# Editing a nanobody against toxin ParE1/3/4

The target is the bacterial toxin ParE1/3/4: MIDKYKITIPSVVKQDIEEIILYYQKDRNDYARQVYDRLVFRIQTLETFPEKGRIVPELQKNNIIGIREVVESYWRIIYRIENDSVIILAVIDGRRNLDDILIRKLKRKFA

The binder starts as this nanobody, numbered sequentially along its chain: QVQLQESGGGLVQSGGSLRLSCAASRNNSKIDFLGWYRQAPGNQRELVASISSLGNIRYVDSVKGRFTISRDIAENTVYLQMNSLNPEDTAVYYCKGLALSRDVWNFYWGKGTQVTVSS

Every structure and change in binding described here is predicted by computation, not measured.

## Trial 1: L34→Y

Binder L34, in the CDR1 loop, only grazes target V40 and Q44. What happens when it becomes a tyrosine?

Prediction: The variant ranks far worse than the starting design, which remains the current lead. It cannot be placed reliably on the target, so its contacts are unknown. There may be too little room here for an aromatic ring.

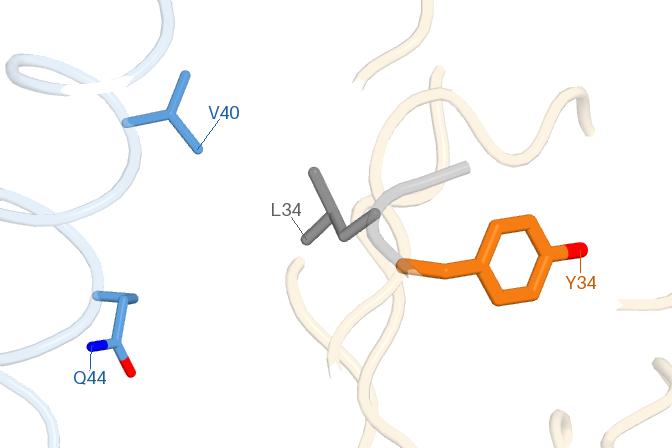
L34→Y beside target V40 and Q44, with the old side chain gray, the new one orange and target residues blue. Dashes in these pictures mark polar contacts in a single prediction; the description keeps to bonds found in a majority of the models.

## Trial 2: D32→E

In CDR1, binder D32 forms a salt bridge with target K14 and a hydrogen bond to Y36. Does lengthening this acid by one carbon matter?

Prediction: The design ranks better and becomes the current lead. E32 keeps both interactions and also rests against target Y36. That added packing may outweigh its closeness to the like charge of target E18.

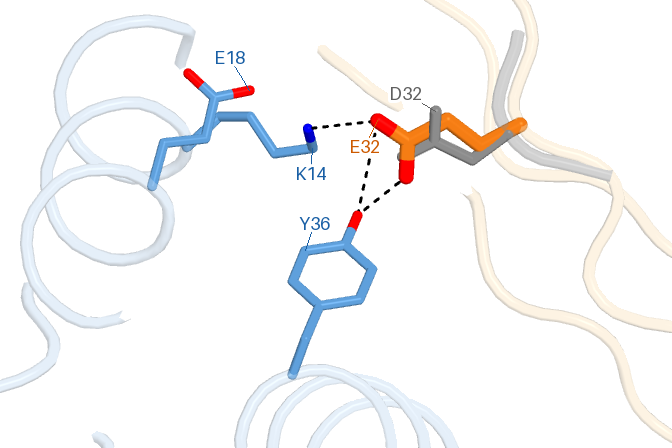
D32→E with target K14, E18 and Y36.

## Trial 3: S52→N and N106→H

Binder S52, in CDR2, hydrogen-bonds to target D37. Binder N106, in CDR3, hydrogen-bonds to target T8 and the backbone of I7. How do these edits fare together?

Prediction: Tighter binding is expected, and both are carried forward. N52 bonds to the backbone of target R33 and lies against Y36. H106 keeps the backbone bond and packs against target K6 and T8. Binder R58 also gains a salt bridge with target D37 and contact with F41. The broader packing probably helps, but neither edit can be credited alone.

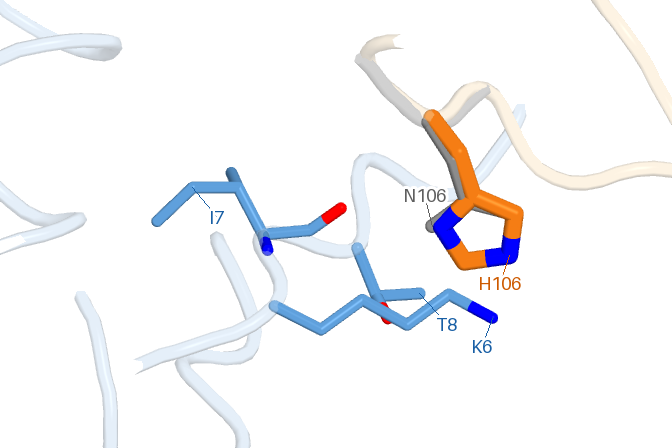
N106→H with target K6, I7 and T8.

## Trial 4: E32→Q

Binder E32 pairs with target K14, bonds to and leans on Y36, and sits near the acidic E18. What does a neutral amide of similar shape do?

Prediction: It ranks far worse than the current lead. Q32 still hydrogen-bonds to target Y36, but the salt bridge is gone and CDR2 contacts rearrange. A negative charge near target K14 seems to be worth more than relief from repulsion by E18.

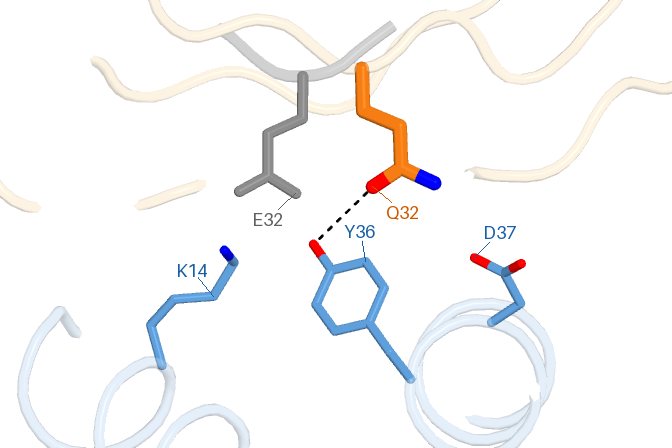
E32→Q with target K14, Y36 and D37.

## Trial 5: S50→N

The binder's small S50, in CDR2, sits against target F41. How does the larger asparagine compare?

Prediction: The variant is predicted to bind more weakly, so serine stays. N50 only brushes target D37, and neither it nor binder R58 now packs against F41, although binder N56 gains a hydrogen bond to D37. A bulkier polar group probably fits poorly beside the aromatic ring.

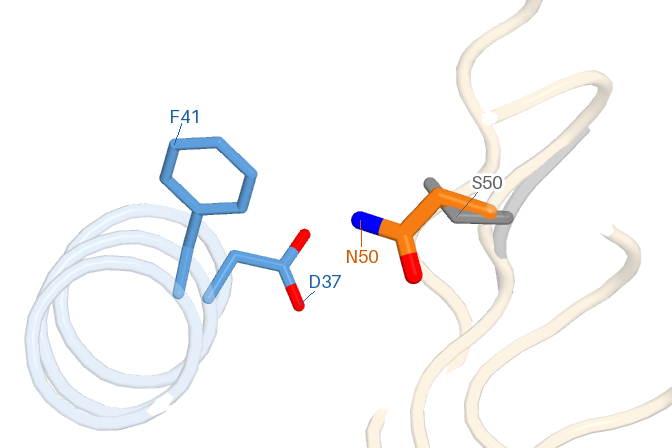
S50→N with target D37 and F41.

## Trial 6: R58→L and K96→R

Binder R58, in CDR2, pairs with target D37 and lies against F41. Binder K96, in CDR3, pairs with target E47 and both bonds to and packs against Q44. What follows from removing the first charge and reshaping the second?

Prediction: The pair ranks worse and is dropped. L58 makes no lasting contact, while R96 keeps the polar interactions without the packing. The binder's framework Y37 also loses its hydrogen bond to target Q44. Losing the R58 salt bridge is a plausible cause, but the edits are not tested separately.

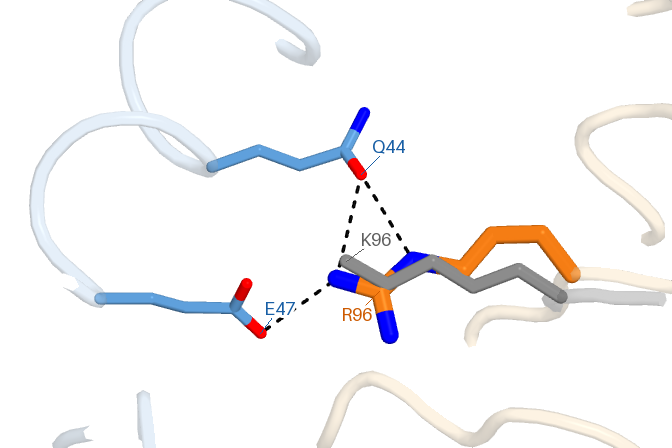
K96→R with target Q44 and E47.

## Trial 7: F33→W

Binder F33, in CDR1, has no consistent contact with the target. What changes with tryptophan's larger ring system?

Prediction: This design ranks better and takes over as the current lead. W33 reaches V40, F41 and Q44 on a target helix, and binder E32 now packs against target K14, clear of E18. The indole likely covers a largely nonpolar patch that phenylalanine does not reach.

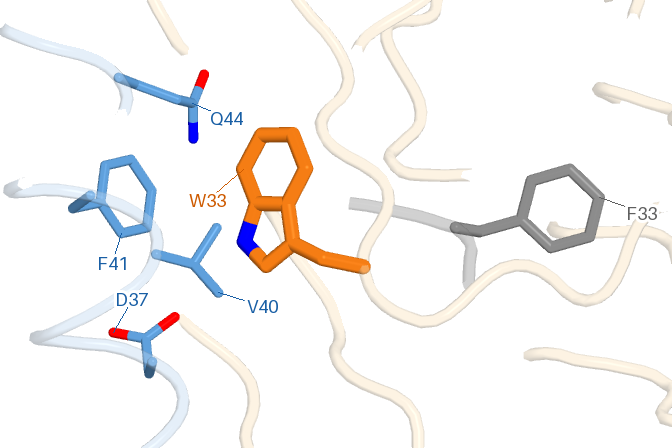
F33→W with target D37, V40, F41 and Q44.

## Trial 8: W105→E

In CDR3, binder W105 makes a backbone-to-backbone hydrogen bond with target I9 and rests on I9 and K14. What if an acid replaces the ring?

Prediction: The ranking is about the same, and the current lead keeps W105. E105 retains the backbone bond and the packing against target K14, and trades packing on I9 for a salt bridge with K14. The gain and loss appear to cancel.

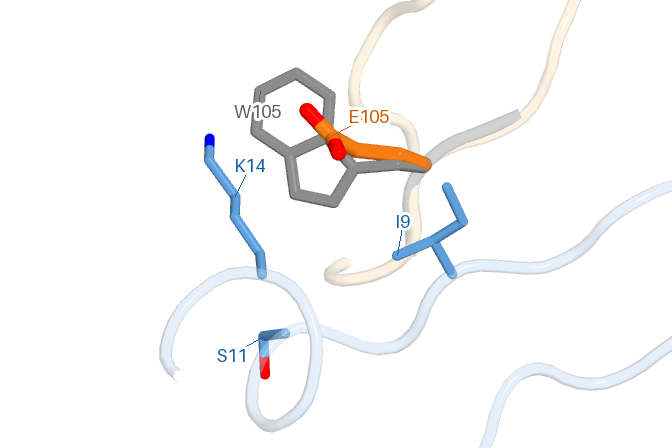
W105→E with target I9, S11 and K14.

## Trial 9: V104→E

Binder V104, also in CDR3, lies against T8 on a target strand. How does this position respond to a charge?

Prediction: Computed binding hardly changes, so valine remains. E104 touches target T8 as valine does and finds no charged partner. This suggests that the contact does not depend on a hydrophobic side chain.

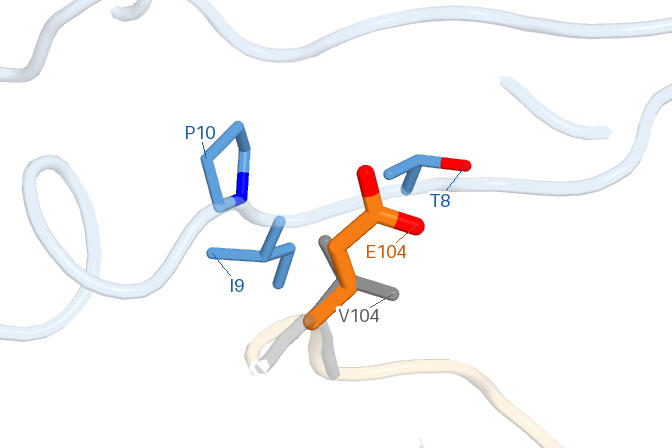
V104→E with target T8, I9 and P10.

## Trial 10: D103→E

Binder D103 ties CDR3 to target S11 through hydrogen bonds involving the backbone. Does a longer acid make a difference?

Prediction: The variant ranks about level with the current lead and is not adopted. E103 loses the backbone-to-backbone bond but stays hydrogen-bonded to target S11, which may be enough to hold this part of the loop.

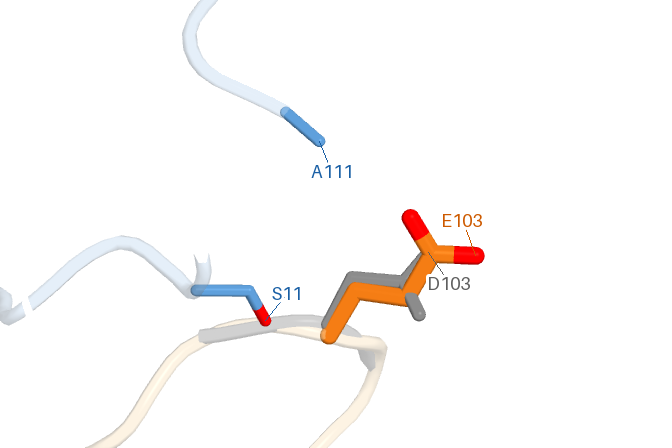
D103→E with target S11 and A111.

## Trial 11: E32→D

Binder E32 now packs against target K14, forms a salt bridge with it and hydrogen-bonds to Y36. What does returning to aspartate do in this setting?

Prediction: The ranking barely moves, and E32 stays. D32 only rests against target Y36, so the contacts do not explain the tie. Set beside trial 2, this suggests that the value of the extra length depends on the rest of the binder.

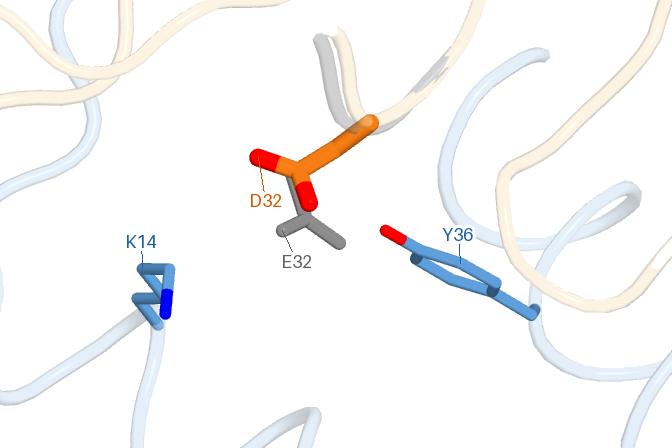
E32→D with target K14 and Y36.

## Trial 12: D103→N

Binder D103 meets target S11 through backbone hydrogen bonding. What happens if it keeps its size but loses its charge?

Prediction: Modelled binding is much the same, leaving the current lead in place. N103 still hydrogen-bonds to target S11, though in a different pattern. The charge at this position appears dispensable.

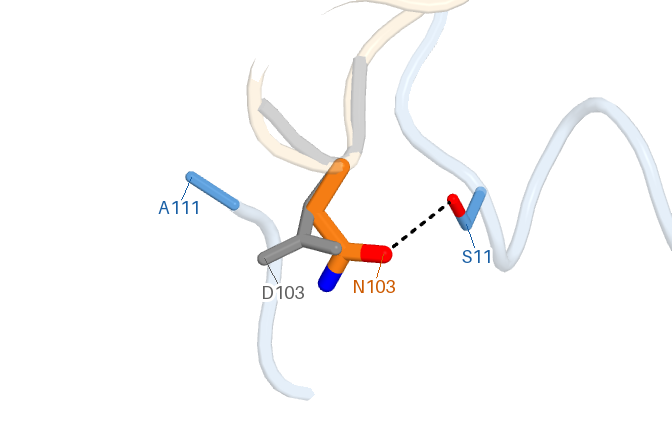
D103→N with target S11 and A111.

## Trial 13: L54→Y

Binder L54, in CDR2, nestles against target R33 and Y36. How does a tyrosine fare there?

Prediction: It ranks about the same, and leucine is retained. Y54 keeps both contacts and extends to target I21, but binder N52 loses its bond to target R33, and binder E32 again sits near target E18. These shifts may offset the extra packing.

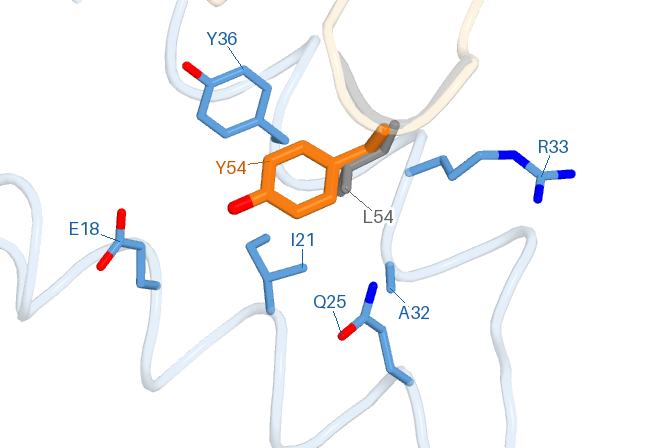
L54→Y with target E18, I21, R33 and Y36.

## Trial 14: L54→S

What if the same binder leucine, lying against target R33 and Y36, becomes a small polar serine?

Prediction: Weaker binding is predicted, and the edit is discarded. S54 still touches target R33 and adds a backbone hydrogen bond to it, but no longer reaches Y36. Binder E32 loses its bond to that tyrosine too. Since leucine and tyrosine rank alike here, the position seems to need enough bulk to cover target Y36.

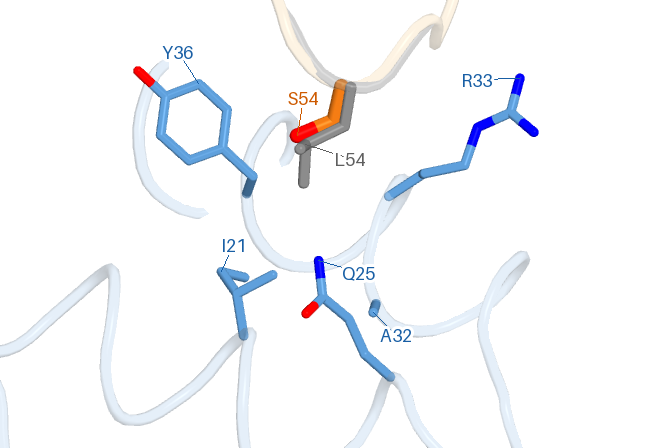
L54→S with target I21, R33 and Y36.

## Trial 15: L98→V

Binder L98, in CDR3, makes only glancing contact with target I9 and V40 in the current lead. What comes of shortening it to valine?

Prediction: The design ranks far worse, so L98 stays. V98 just skims target V40, binder E32 loses its salt bridge with target K14, and binder W33 leaves target F41 while gaining a bond to D37. Leucine may support neighboring side chains, a role that its light target contacts would not reveal.

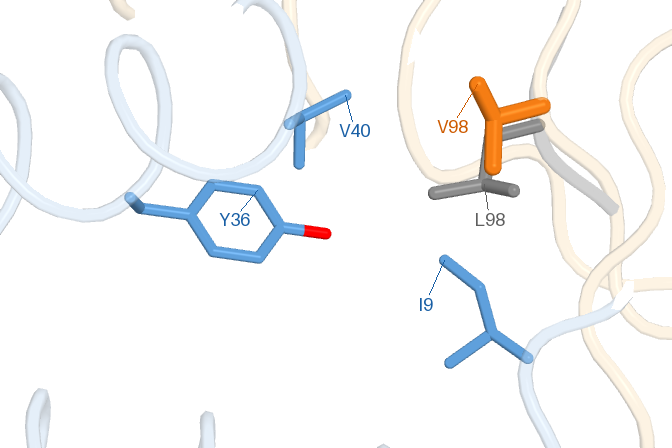
L98→V with target I9, Y36 and V40.

## Trial 16: F107→H

Binder F107, in CDR3, packs against I7 on the target's strand and V40 and Q44 on its helix. How does a smaller, more polar ring compare?

Prediction: Histidine ranks far worse and is rejected. No dependable bound arrangement emerges, so there are no new contacts to read. A likely explanation is that this mostly nonpolar site needs a hydrophobic ring.

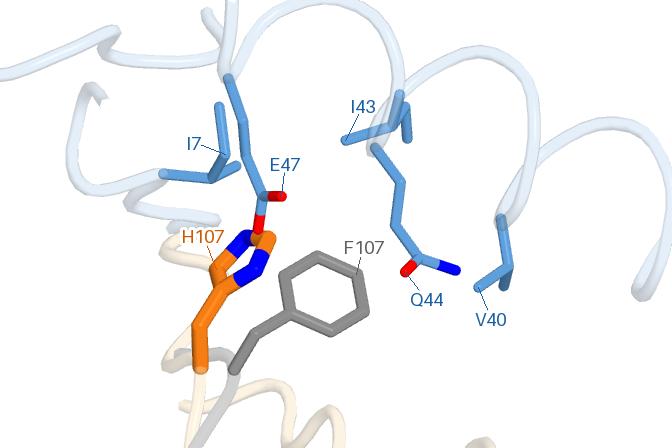
F107→H, laid onto the earlier design's pose, with target I7, V40, I43, Q44 and E47.

## Trial 17: I57→T and W105→E

Binder I57, in CDR2, has no persistent target contact. Binder W105 bonds to the backbone of target I9 and lies against I9 and K14. What happens when both become more polar?

Prediction: The pair is predicted to bind far more weakly, and neither edit is kept. E105 makes the same contacts as in trial 8, and T57 stays off the target. Because W105→E alone changes little, the loss points to I57→T or to the combination. Binder S50 and N56 lose packing on target F41 and D37, respectively, hinting that isoleucine helps shape CDR2.

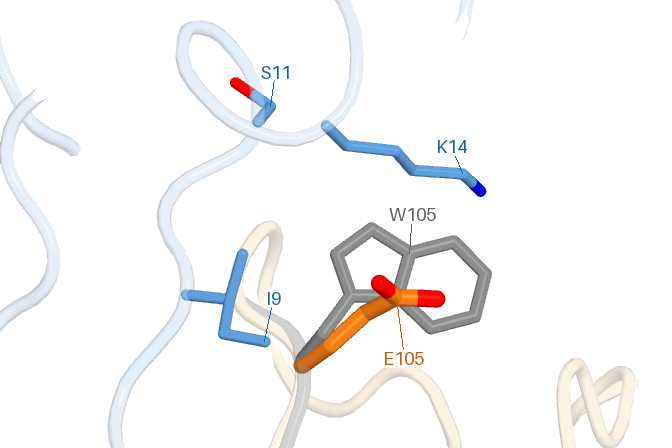
W105→E with target I9, S11 and K14.

## Trial 18: W105→D

Binder W105 covers target I9 and K14 while pairing with the I9 backbone. How does aspartate do in its place?

Prediction: It ranks worse than the current lead, which is unchanged. D105 keeps only the backbone bond. Aspartate is probably too short to pair with target K14 as glutamate does, leaving the lost packing uncompensated.

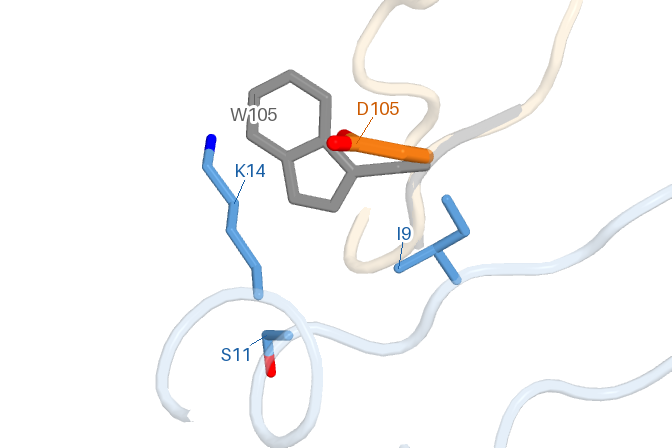
W105→D with target I9, S11 and K14.

## The final design and what the target wants

The best design comes from trial 7 and carries D32→E, F33→W, S52→N and N106→H. It ranks far better than the start, and its interface is predicted with confidence.

Final sequence: QVQLQESGGGLVQSGGSLRLSCAASRNNSKIEWLGWYRQAPGNQRELVASINSLGNIRYVDSVKGRFTISRDIAENTVYLQMNSLNPEDTAVYYCKGLALSRDVWHFYWGKGTQVTVSS

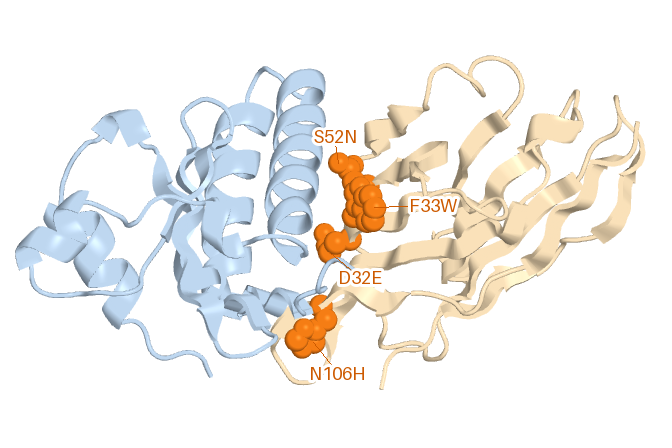
The final complex, with the target pale blue, the binder pale orange and side chains that differ from the start shown as orange spheres.

The predictions favor a binder that covers the target's nonpolar patch at I7, V40 and F41 with large aromatic rings, here W33 and F107. Around it, they favor complementary charges: an acid at binder position 32 near target K14, and the basic R58 and K96 facing target D37 and E47. In CDR2, they favor a small residue at 50 beside target F41 and a bulky one at 54 over target Y36, which binder N52 also touches.

Along the target strand, binder positions 105 and 106 hydrogen-bond to the backbone. Position 105 does best with a side chain that reaches target K14, whether tryptophan or glutamate, while 103 and 104 accept the substitutions tried.

The predictions argue against neutralizing binder position 32, putting asparagine at 50 or histidine at 107, and using short polar residues at 54 or 105. They also favor keeping binder L34, L98 and probably I57, aliphatic residues that touch the target little or not at all but may hold the binding surface in shape.